# Designing a minibinder against a thioredoxin family protein

The target is a thioredoxin family protein from Pseudomonadota; the sequence shown may be one domain of it. Both the structures and the outcomes below are computed, and no binding has been measured in the laboratory.

Target sequence: MTTRGWIGATVLMLAGAGLALGWLSSRPSAARDLMLLYVGAEDCAPCRSWQGTEAMTFRASPEFARIVYREVKAPTLRDVLKDEYWPDDLRTYRDRLGRGAGVPLWLVIADERIVQQSFGESQWRNSVLPKIRSLIR

Starting design, a 73-residue minibinder: GEDEEVRDNISNRLLFLLRDDPDDEDLYEVLEEYKDKFKNPKIAEYVLKHMKDKLKDGYITEKHFQIILKAVQ

This is the structural model for those sequences.
Amino acid sequence: MTTRGWIGATVLMLAGAGLALGWLSSRPSAARDLMLLYVGAEDCAPCRSWQGTEAMTFRASPEFARIVYREVKAPTLRDVLKDEYWPDDLRTYRDRLGRGAGVPLWLVIADERIVQQSFGESQWRNSVLPKIRSLIR
Amino acid sequence: GEDEEVRDNISNRLLFLLRDDPDDEDLYEVLEEYKDKFKNPKIAEYVLKHMKDKLKDGYITEKHFQIILKAVQ
């Protein structure tokens, strides 16, 4: 009677795919810390123009998928900074608006800091979108 | 064009400031920032027309309109 079992055919599972996927998928990403905040009003013609053109292209872009996008929109420019249009978590950015504010307005926010404030429809292509691209690489 | 973008930017900057009845000094500062732009009559006339419409709508006061009028002239 011989008790030679092939014991310890240890299947060395090199680099369990599930563990490697979980670890690689949890990489820190600047994209979670990057937000674009749009501020505009319905009685603002350049605001409506951007919303009906460039905003549509942006929502379909690779850049949009890699950032948090938030909007503050009011019926009138007079009321655009009123509390009823600003979710509580965005009011800190309203309070920190620089002196050059106007509409349509974009705040590029990294790590809860305004890193760029721009207004005016041409500034979307000339300043805001290039800034977003530089931050997401 | 570019004159049209400049006219719209100035108008929206002024209306954004004036939404909350600013100190007159804040209005003077913004108008001084654009004083060279107002030398272009296409810009000056457009901005004045827009501000006159906003005066009629009650968005801005007669006092603020007169300040703008003097600065644009």
């Amino acid at each position: 009677m011989t008790t030679r079992g092939w014991i310890g055919a240890t299947v060395l599972m090199l680099a369990g795919a599930g563990l490697a996927l979980g670890w690689l998928s949890s990489r820190p990403s600047a994209a979670r810390d990057l937000m674009l905040l749009y501020v505009g009003a319905e009685d603002c013609a350049p605001c409506r123009s951007w919303q009906g053109t460039e905003a549509m292209t942006f929502r379909a872009s690779p850049e949009f998928a890699r950032i948090v996008y938030r909007e503050v929109k009011a019926p009138t420019l007079r009321d655009v900074l009123k509390d009823e249009y600003w979710p509580d978590d965005l009011r800190t950015y309203r309070d920190r608006l620089g002196r050059g504010a106007g509409v349509p307005l974009w705040l590029v926010i990294a790590d809860e800091r305004i890193v760029q404030q721009s207004f005016g429809e041409s500034q979307w292509r000339n300043s805001v979108l290039p800034k977003i691209r530089s931050l997401i690489r | 064009g570019e004159d049209e973008e400049v006219r719209d930017n100035i108008s929206n900057r002024l209306l954004f400031l004036l939404r909350d009845d600013p100190d007159d000094e804040d209005l003077y500062e913004v108008l001084e920032e654009y004083k060279d732009k107002f030398k272009n009559p296409k810009i000056a006339e457009y901005v004045l027309k827009h501000m006159k419409d906003k005066l009629k709508d009650g968005y801005i006061t007669e006092k603020h309109f007169q300040i703008i009028l003097k600065a644009v002239q």

The binder's helix 1 supplies most of the interface. F16 sits at its center, against the target's L77, V80, L81, A101, G102 and V103. Along the same helix, E5 hydrogen-bonds to the target's S122, N9 packs on F119, N12 on V103, and R13 on G100 and F119. R19 lies over R78 and L81 and makes a backbone hydrogen bond to R78. Elsewhere, E29 on helix 2 forms a salt bridge with the target's R99, while loop residues G58 and Y59 both make backbone hydrogen bonds to R78.

Each round applies its mutations to the working design, meaning the best one so far. At the outset, that is the starting design.

## Round 1: N9V/L15W/G58W

Take N9V/L15W/G58W together: predicted binding is weaker, and the working design stays as it is. Before the change, binder N9 packs on the target's F119, L15 lies near L77, and G58 makes its backbone hydrogen bond to R78. Afterward the model cannot place the binder with confidence. One possible reason is bulk, since tryptophan is far larger than either leucine or glycine.

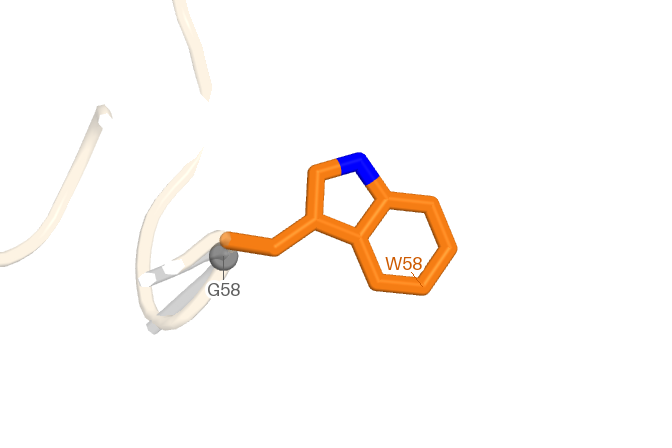
Close-up of G58W, laid onto the earlier design's pose, with the old side chain gray and the new one orange; no target residue, which would be blue, is close enough to be drawn. Throughout, dashed lines are the polar contacts of just the one model drawn; the description keeps to bonds found in a majority of the models.

## Round 2: E5Q/L15N

The E5Q/L15N variant is predicted to bind worse, so the starting design is kept. E5 had hydrogen-bonded to the target's S122, and L15 had sat at the edge of L77. Neither contact can be read reliably in the variant, whose placement is uncertain. L15N may contribute by putting a polar side chain beside a greasy leucine.

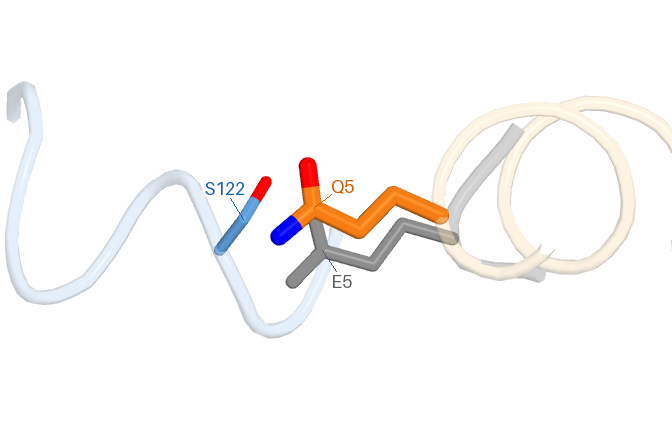
Close-up of E5Q, laid onto the earlier design's pose, with the target's S122.

## Round 3: D8Y/R13L/F16E/Y59N

With D8Y/R13L/F16E/Y59N, the design is expected to be a weaker binder, and it is set aside. The mutations touch residues near the target's P46 (D8), G100 and F119 (R13), the central hydrophobic patch (F16) and R78 (Y59). No trustworthy pose emerges. F16E is a likely contributor, because it offers a negative charge to a largely greasy surface.

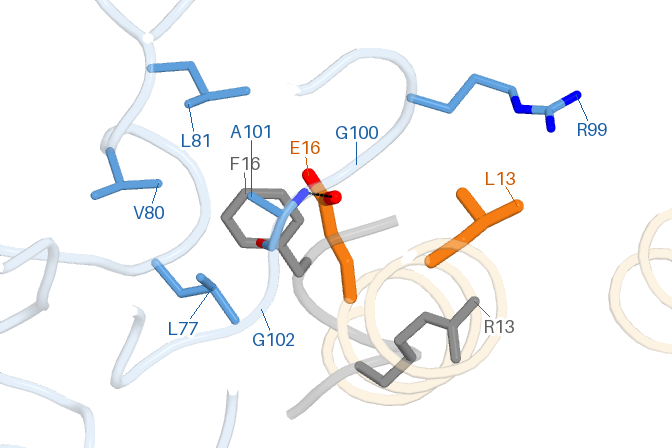
Close-up of F16E and R13L with the target's L77, V80, L81, R99, G100, A101 and G102.

## Round 4: N12F/F16S

Here N12F/F16S gives weaker predicted binding; the working design is unchanged. N12 had packed on the target's V103, and F16 had filled the patch from L77 to V103. The model is unsure where the variant sits. Serine is small and polar, so it probably cannot replace what the phenylalanine ring covered.

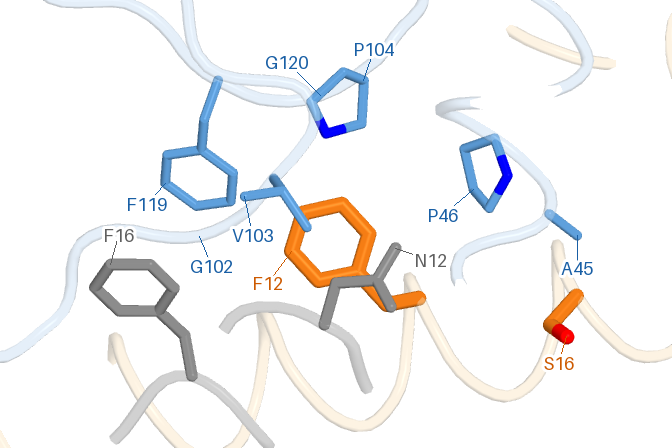
Close-up of N12F and F16S with the target's A45, P46, G102, V103, P104, F119 and G120.

## Round 5: N12F/F16Y

Now position 16 keeps an aromatic ring: N12F/F16Y. The variant is predicted to bind worse, and the starting design carries on. The same two contact areas are affected, V103 for N12 and the central patch for F16, and again the pose is too uncertain to read. Tyrosine's added hydroxyl may sit poorly among hydrophobic side chains, although N12F could matter just as much.

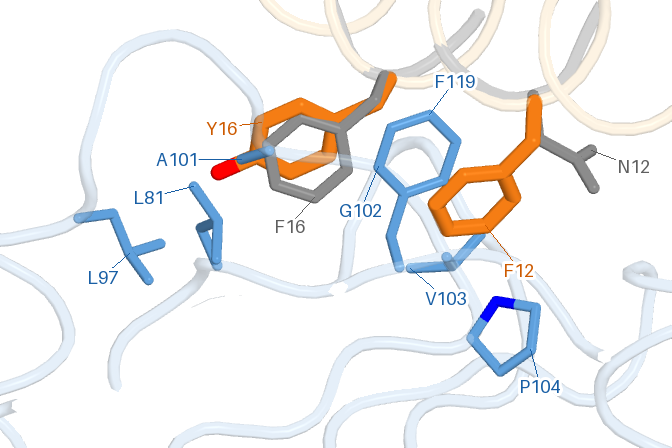
Close-up of F16Y and N12F, laid onto the earlier design's pose, with the target's L81, L97, A101, G102, V103, P104 and F119.

## Round 6: R19W/G58W

R19W/G58W is expected to be a weaker binder than the working design, which is retained. Both original residues make backbone hydrogen bonds to the target's R78, and the R19 side chain also covers R78 and L81. In the variant these contacts can no longer be assigned. Two large rings introduced around R78 may simply crowd the area.

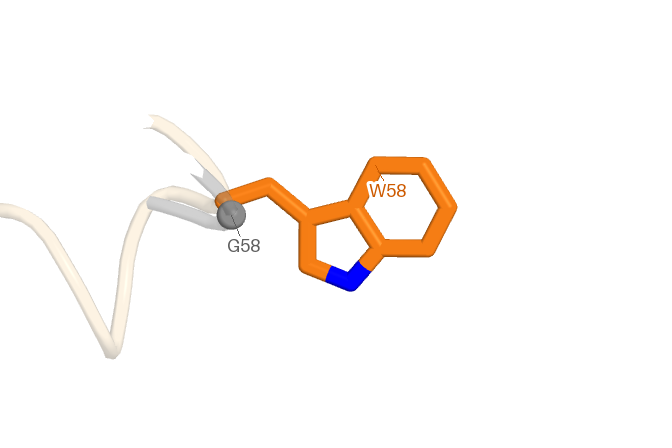
Close-up of G58W, laid onto the earlier design's pose; no target residue is close enough to be drawn.

## Round 7: D8M/F16L/R19M/G58N

For D8M/F16L/R19M/G58N, predicted binding is weaker, and nothing is carried forward. D8 had only brushed the target's P46, whereas F16, R19 and G58 held the central patch and R78. The variant has no dependable placement. Leucine is greasy but smaller than phenylalanine and lacks its ring, so F16L may leave the patch less well filled.

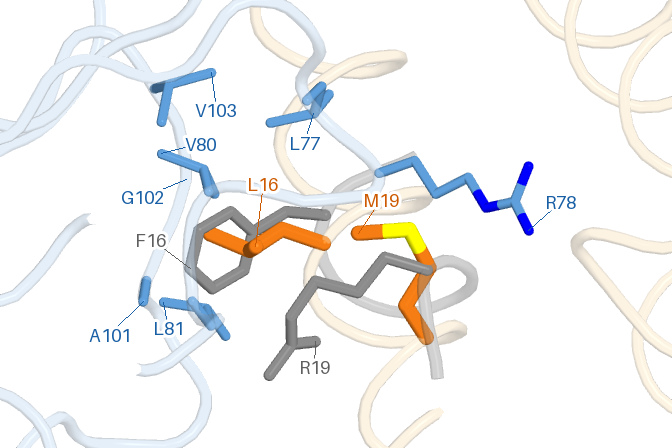
Close-up of F16L and R19M with the target's L77, R78, V80, L81, A101, G102 and V103.

## Round 8: N9Q/N12L/G58S/Y59Q

The combination N9Q/N12L/G58S/Y59Q is predicted to bind worse. The starting design therefore remains the working design. N9 and N12 had packed on the target's F119 and V103, and G58 and Y59 had met R78. The new arrangement cannot be modeled with confidence. Y59Q removes an aromatic ring that had lain against R78, which may be part of the cost.

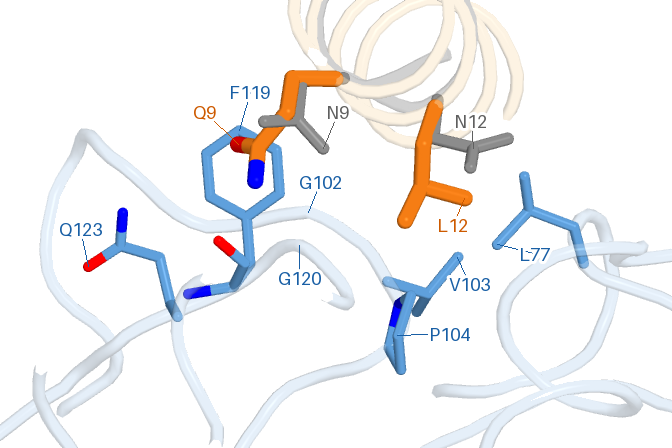
Close-up of N12L and N9Q, laid onto the earlier design's pose, with the target's L77, G102, V103, P104, F119, G120 and Q123.

## Round 9: E5Y/N9H/R13L

E5Y/N9H/R13L changes three contact residues along helix 1, and predicted binding is weaker; the working design holds. Originally E5 reaches the target's S122, N9 packs on F119, and R13 packs on G100 and F119. With the variant's pose in doubt, the contacts do not show which mutation is responsible.

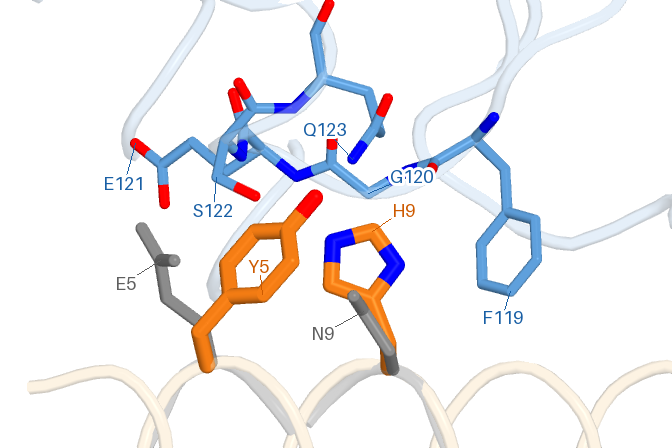
Close-up of E5Y and N9H, laid onto the earlier design's pose, with the target's F119, G120, E121, S122 and Q123.

## Round 10: N12M/R13H/Y59Q

This round's N12M/R13H/Y59Q is expected to be a weaker binder, so the starting design is kept once more. It alters the residues facing the target's V103 (N12), G100 and F119 (R13), and R78 (Y59). The model gives no reliable interface for it. As in round 8, losing the ring at position 59 is a plausible factor, but not an isolated one.

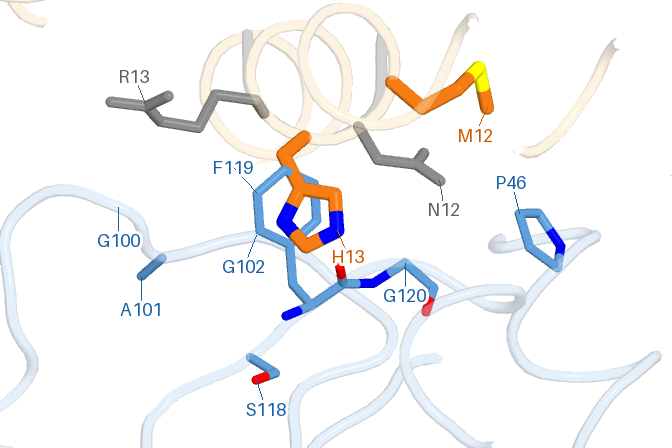
Close-up of R13H and N12M, laid onto the earlier design's pose, with the target's P46, G100, A101, G102, S118, F119 and G120.

## Round 11: N9F/D26N/G58M/Y59R

N9F/D26N/G58M/Y59R is predicted to bind worse, and the working design does not change. N9 had packed on the target's F119, while G58 and Y59 had met R78; D26 had no lasting contact. The variant's position on the target is unclear. Y59R may hurt by bringing a positive charge toward R78, which is itself positive.

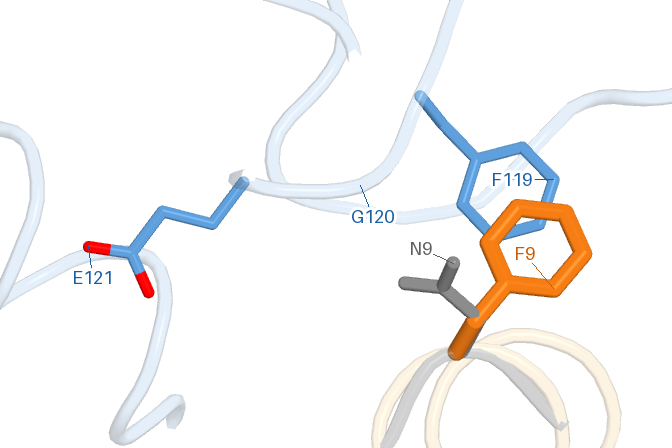
Close-up of N9F, laid onto the earlier design's pose, with the target's F119, G120 and E121.

## Round 12: E5L/R19K/D26E/E29Q

With E5L/R19K/D26E/E29Q, predicted binding is about the same, and the starting design stays in place. This time the pose is readable. L5 still packs on the target's S122 but without the hydrogen bond. K19 covers L77, R78 and L81, E26 just reaches R99, and Q29 gives up the salt bridge to R99. F16 loses V80, and Y59 loses its packing on R78. Small gains and losses may roughly cancel.

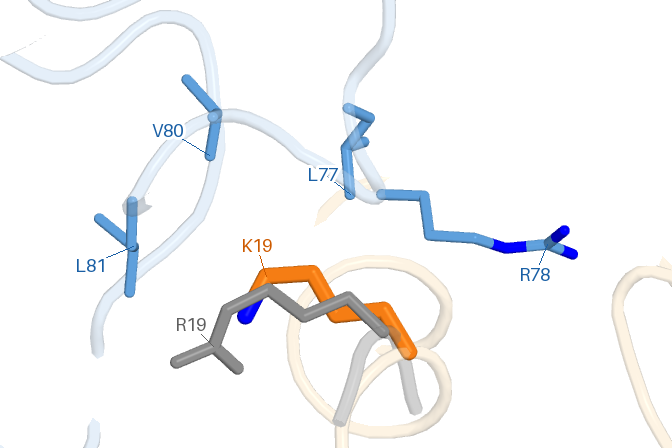
Close-up of R19K with the target's L77, R78, V80 and L81.

## Round 13: E5D/R13Y/E29R

E5D/R13Y/E29R gives weaker predicted binding, leaving the working design as before. The original residues meet the target's S122 (E5), G100 and F119 (R13), and R99 (E29, by a salt bridge). None of these contacts can be confirmed in the variant. E29R swaps attraction for likely repulsion, since it sets a positive charge near R99.

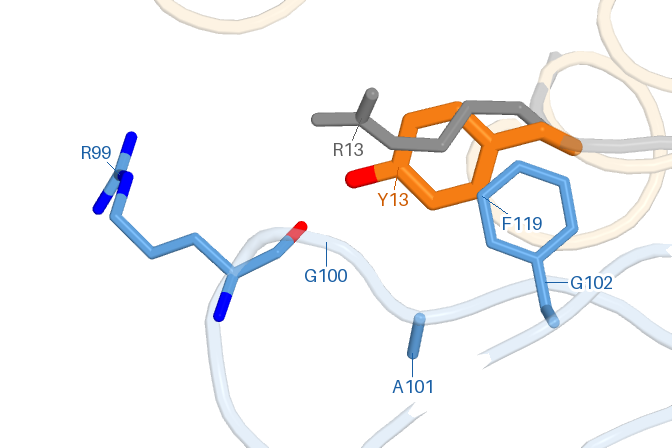
Close-up of R13Y, laid onto the earlier design's pose, with the target's R99, G100, A101, G102 and F119.

## Round 14: D3N/L17F/R19Q

D3N/L17F/R19Q is predicted to bind far better than the starting design, and it becomes the new working design. R19 had made a backbone hydrogen bond to the target's R78 and packed on R78 and L81. Q19 instead uses its side chain to hydrogen-bond to the backbone of L77, and it still packs on L81. F17 comes close to R99, L15 now packs on L77, and F16 extends to L97. Y59 trades its backbone hydrogen bond to R78 for one from its side chain to R78's backbone. N3 touches nothing. R19Q may help by removing a positive charge beside R78 while keeping a polar group, but the three mutations are not separated.

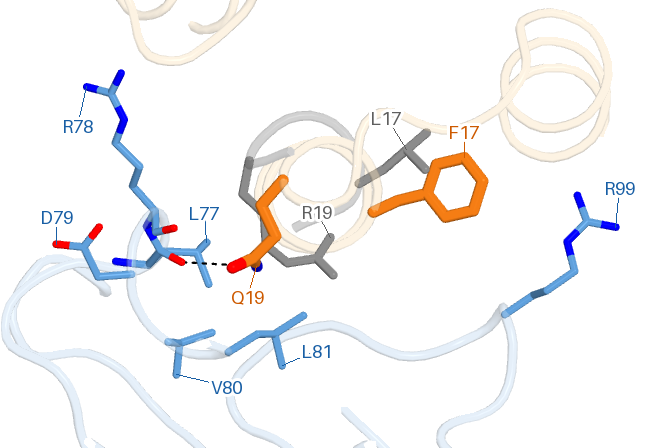
Close-up of R19Q and L17F with the target's L77, R78, D79, V80, L81 and R99.

## Round 15: V6T/D20Q

On that design, V6T/D20Q brings stronger predicted binding, and both mutations are carried forward. T6 makes no steady contact, and neither did V6. D20 had none either, but Q20 lightly touches the target's L81, L97 and G98, and F17 now packs on R99. Glutamine's longer, uncharged side chain may suit this mostly hydrophobic edge better than aspartate.

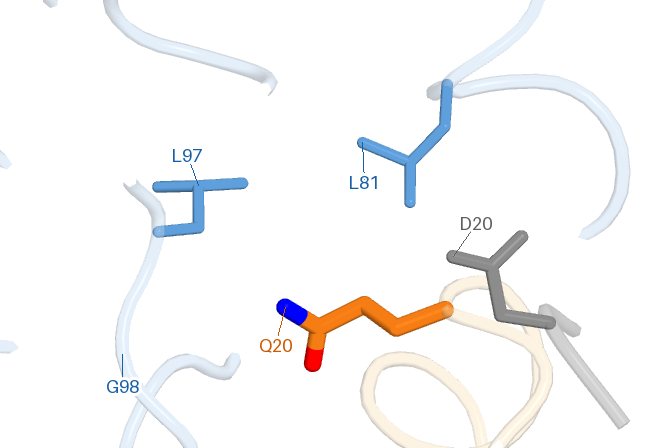
Close-up of D20Q with the target's L81, L97 and G98.

## Round 16: L14I/E32D/G58D/Y59F

L14I/E32D/G58D/Y59F is expected to be a stronger binder again, and it takes over as the working design. I14 and D32 do not contact the target. Y59 had hydrogen-bonded to the backbone of L77 and R78; F59 gives that up but still packs on both. D58 lies close to R78, and the neighboring D57 gains a backbone hydrogen bond to R78. A negative charge at 58 near a positive arginine may help.

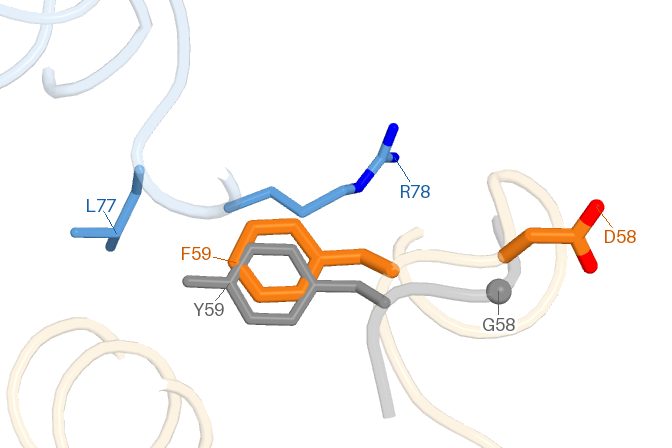
Close-up of Y59F and G58D with the target's L77 and R78.

## Round 17: L15M/F16L/F17M

L15M/F16L/F17M makes predicted binding far weaker, so the round 16 design is kept. M15 loses L77, M17 loses R99, and L16 holds only A101 out of the broad patch F16 had covered, which by now included L97 and L105. The pose shifts, and the backbone hydrogen bonds from D26 to R99 and from D57 to R78 disappear. Replacing two aromatic rings at once probably costs much of the packing, though the share of each mutation is unknown.

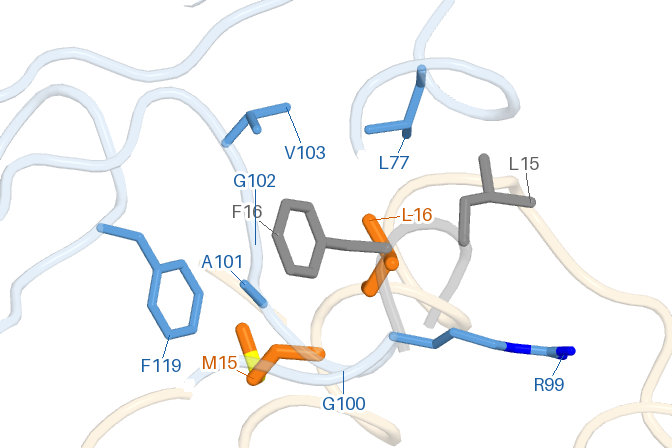
Close-up of F16L and L15M with the target's L77, R99, G100, A101, G102, V103 and F119.

## Round 18: F16Y/K54F

F16Y/K54F is predicted to bind far worse, and the working design stands. F16 had covered the full central patch, while K54 had only grazed the target's D43. The variant cannot be placed with confidence. The hydroxyl of Y16 may again be unwelcome in greasy surroundings, and K54F also removes a positive charge near an acidic residue.

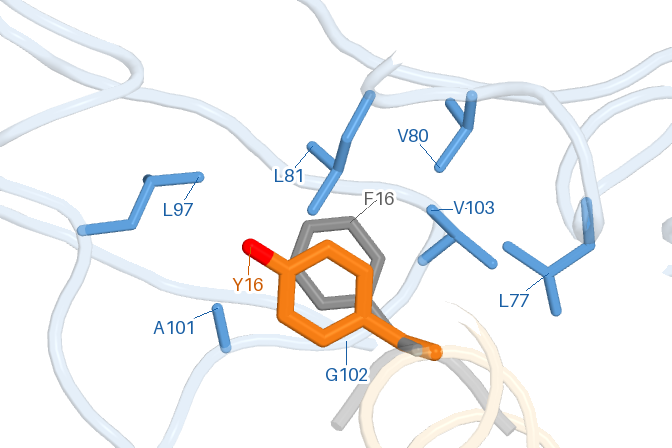
Close-up of F16Y, laid onto the earlier design's pose, with the target's L77, V80, L81, L97, A101, G102 and V103.

## The final design

The best design overall is the one from round 16, and it is predicted to bind far better than the starting design.

Final design: GENEETRDNISNRILFFLQQDPDDEDLYEVLDEYKDKFKNPKIAEYVLKHMKDKLKDDFITEKHFQIILKAVQ

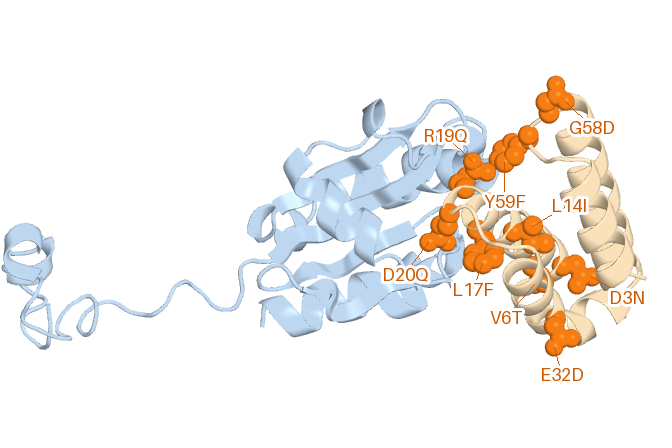
The whole final complex, with the target pale blue, the binder pale orange, and the side chains that differ from the start shown as orange spheres.

## What this target wants from a binder

The predictions favor a large, purely hydrophobic ring at binder position 16, facing the target's L77, V80, L81, L97, A101, G102, V103 and L105. Glutamate, serine, tyrosine and leucine all appear there only in weaker designs, though always with other mutations. Leucine at 15 supports this core against L77, and phenylalanine at 17 adds packing on R99.

Around the target's R78, the best design has an uncharged polar glutamine at 19, aspartate at 58 and an aromatic ring at 59. Lysine at 19 is roughly neutral in its combination. Asparagine, glutamine and arginine at 59 occur only in weaker designs. Near R99, acidic residues at 26 and 29 are a sensible choice, and a positive charge at 29 is best avoided. Losing the acid at 29 was tolerated once, so that salt bridge may not be essential.

E5, N9, N12 and R13 remain in the best design, contacting S122, F119, V103, and the stretch of R99 and G100 together with F119. Every replacement tried at 9, 12 and 13 came in a weaker combination, which favors leaving them alone without proving that each is needed. Position 5 looks more forgiving, since leucine there was part of a design predicted to bind about equally well.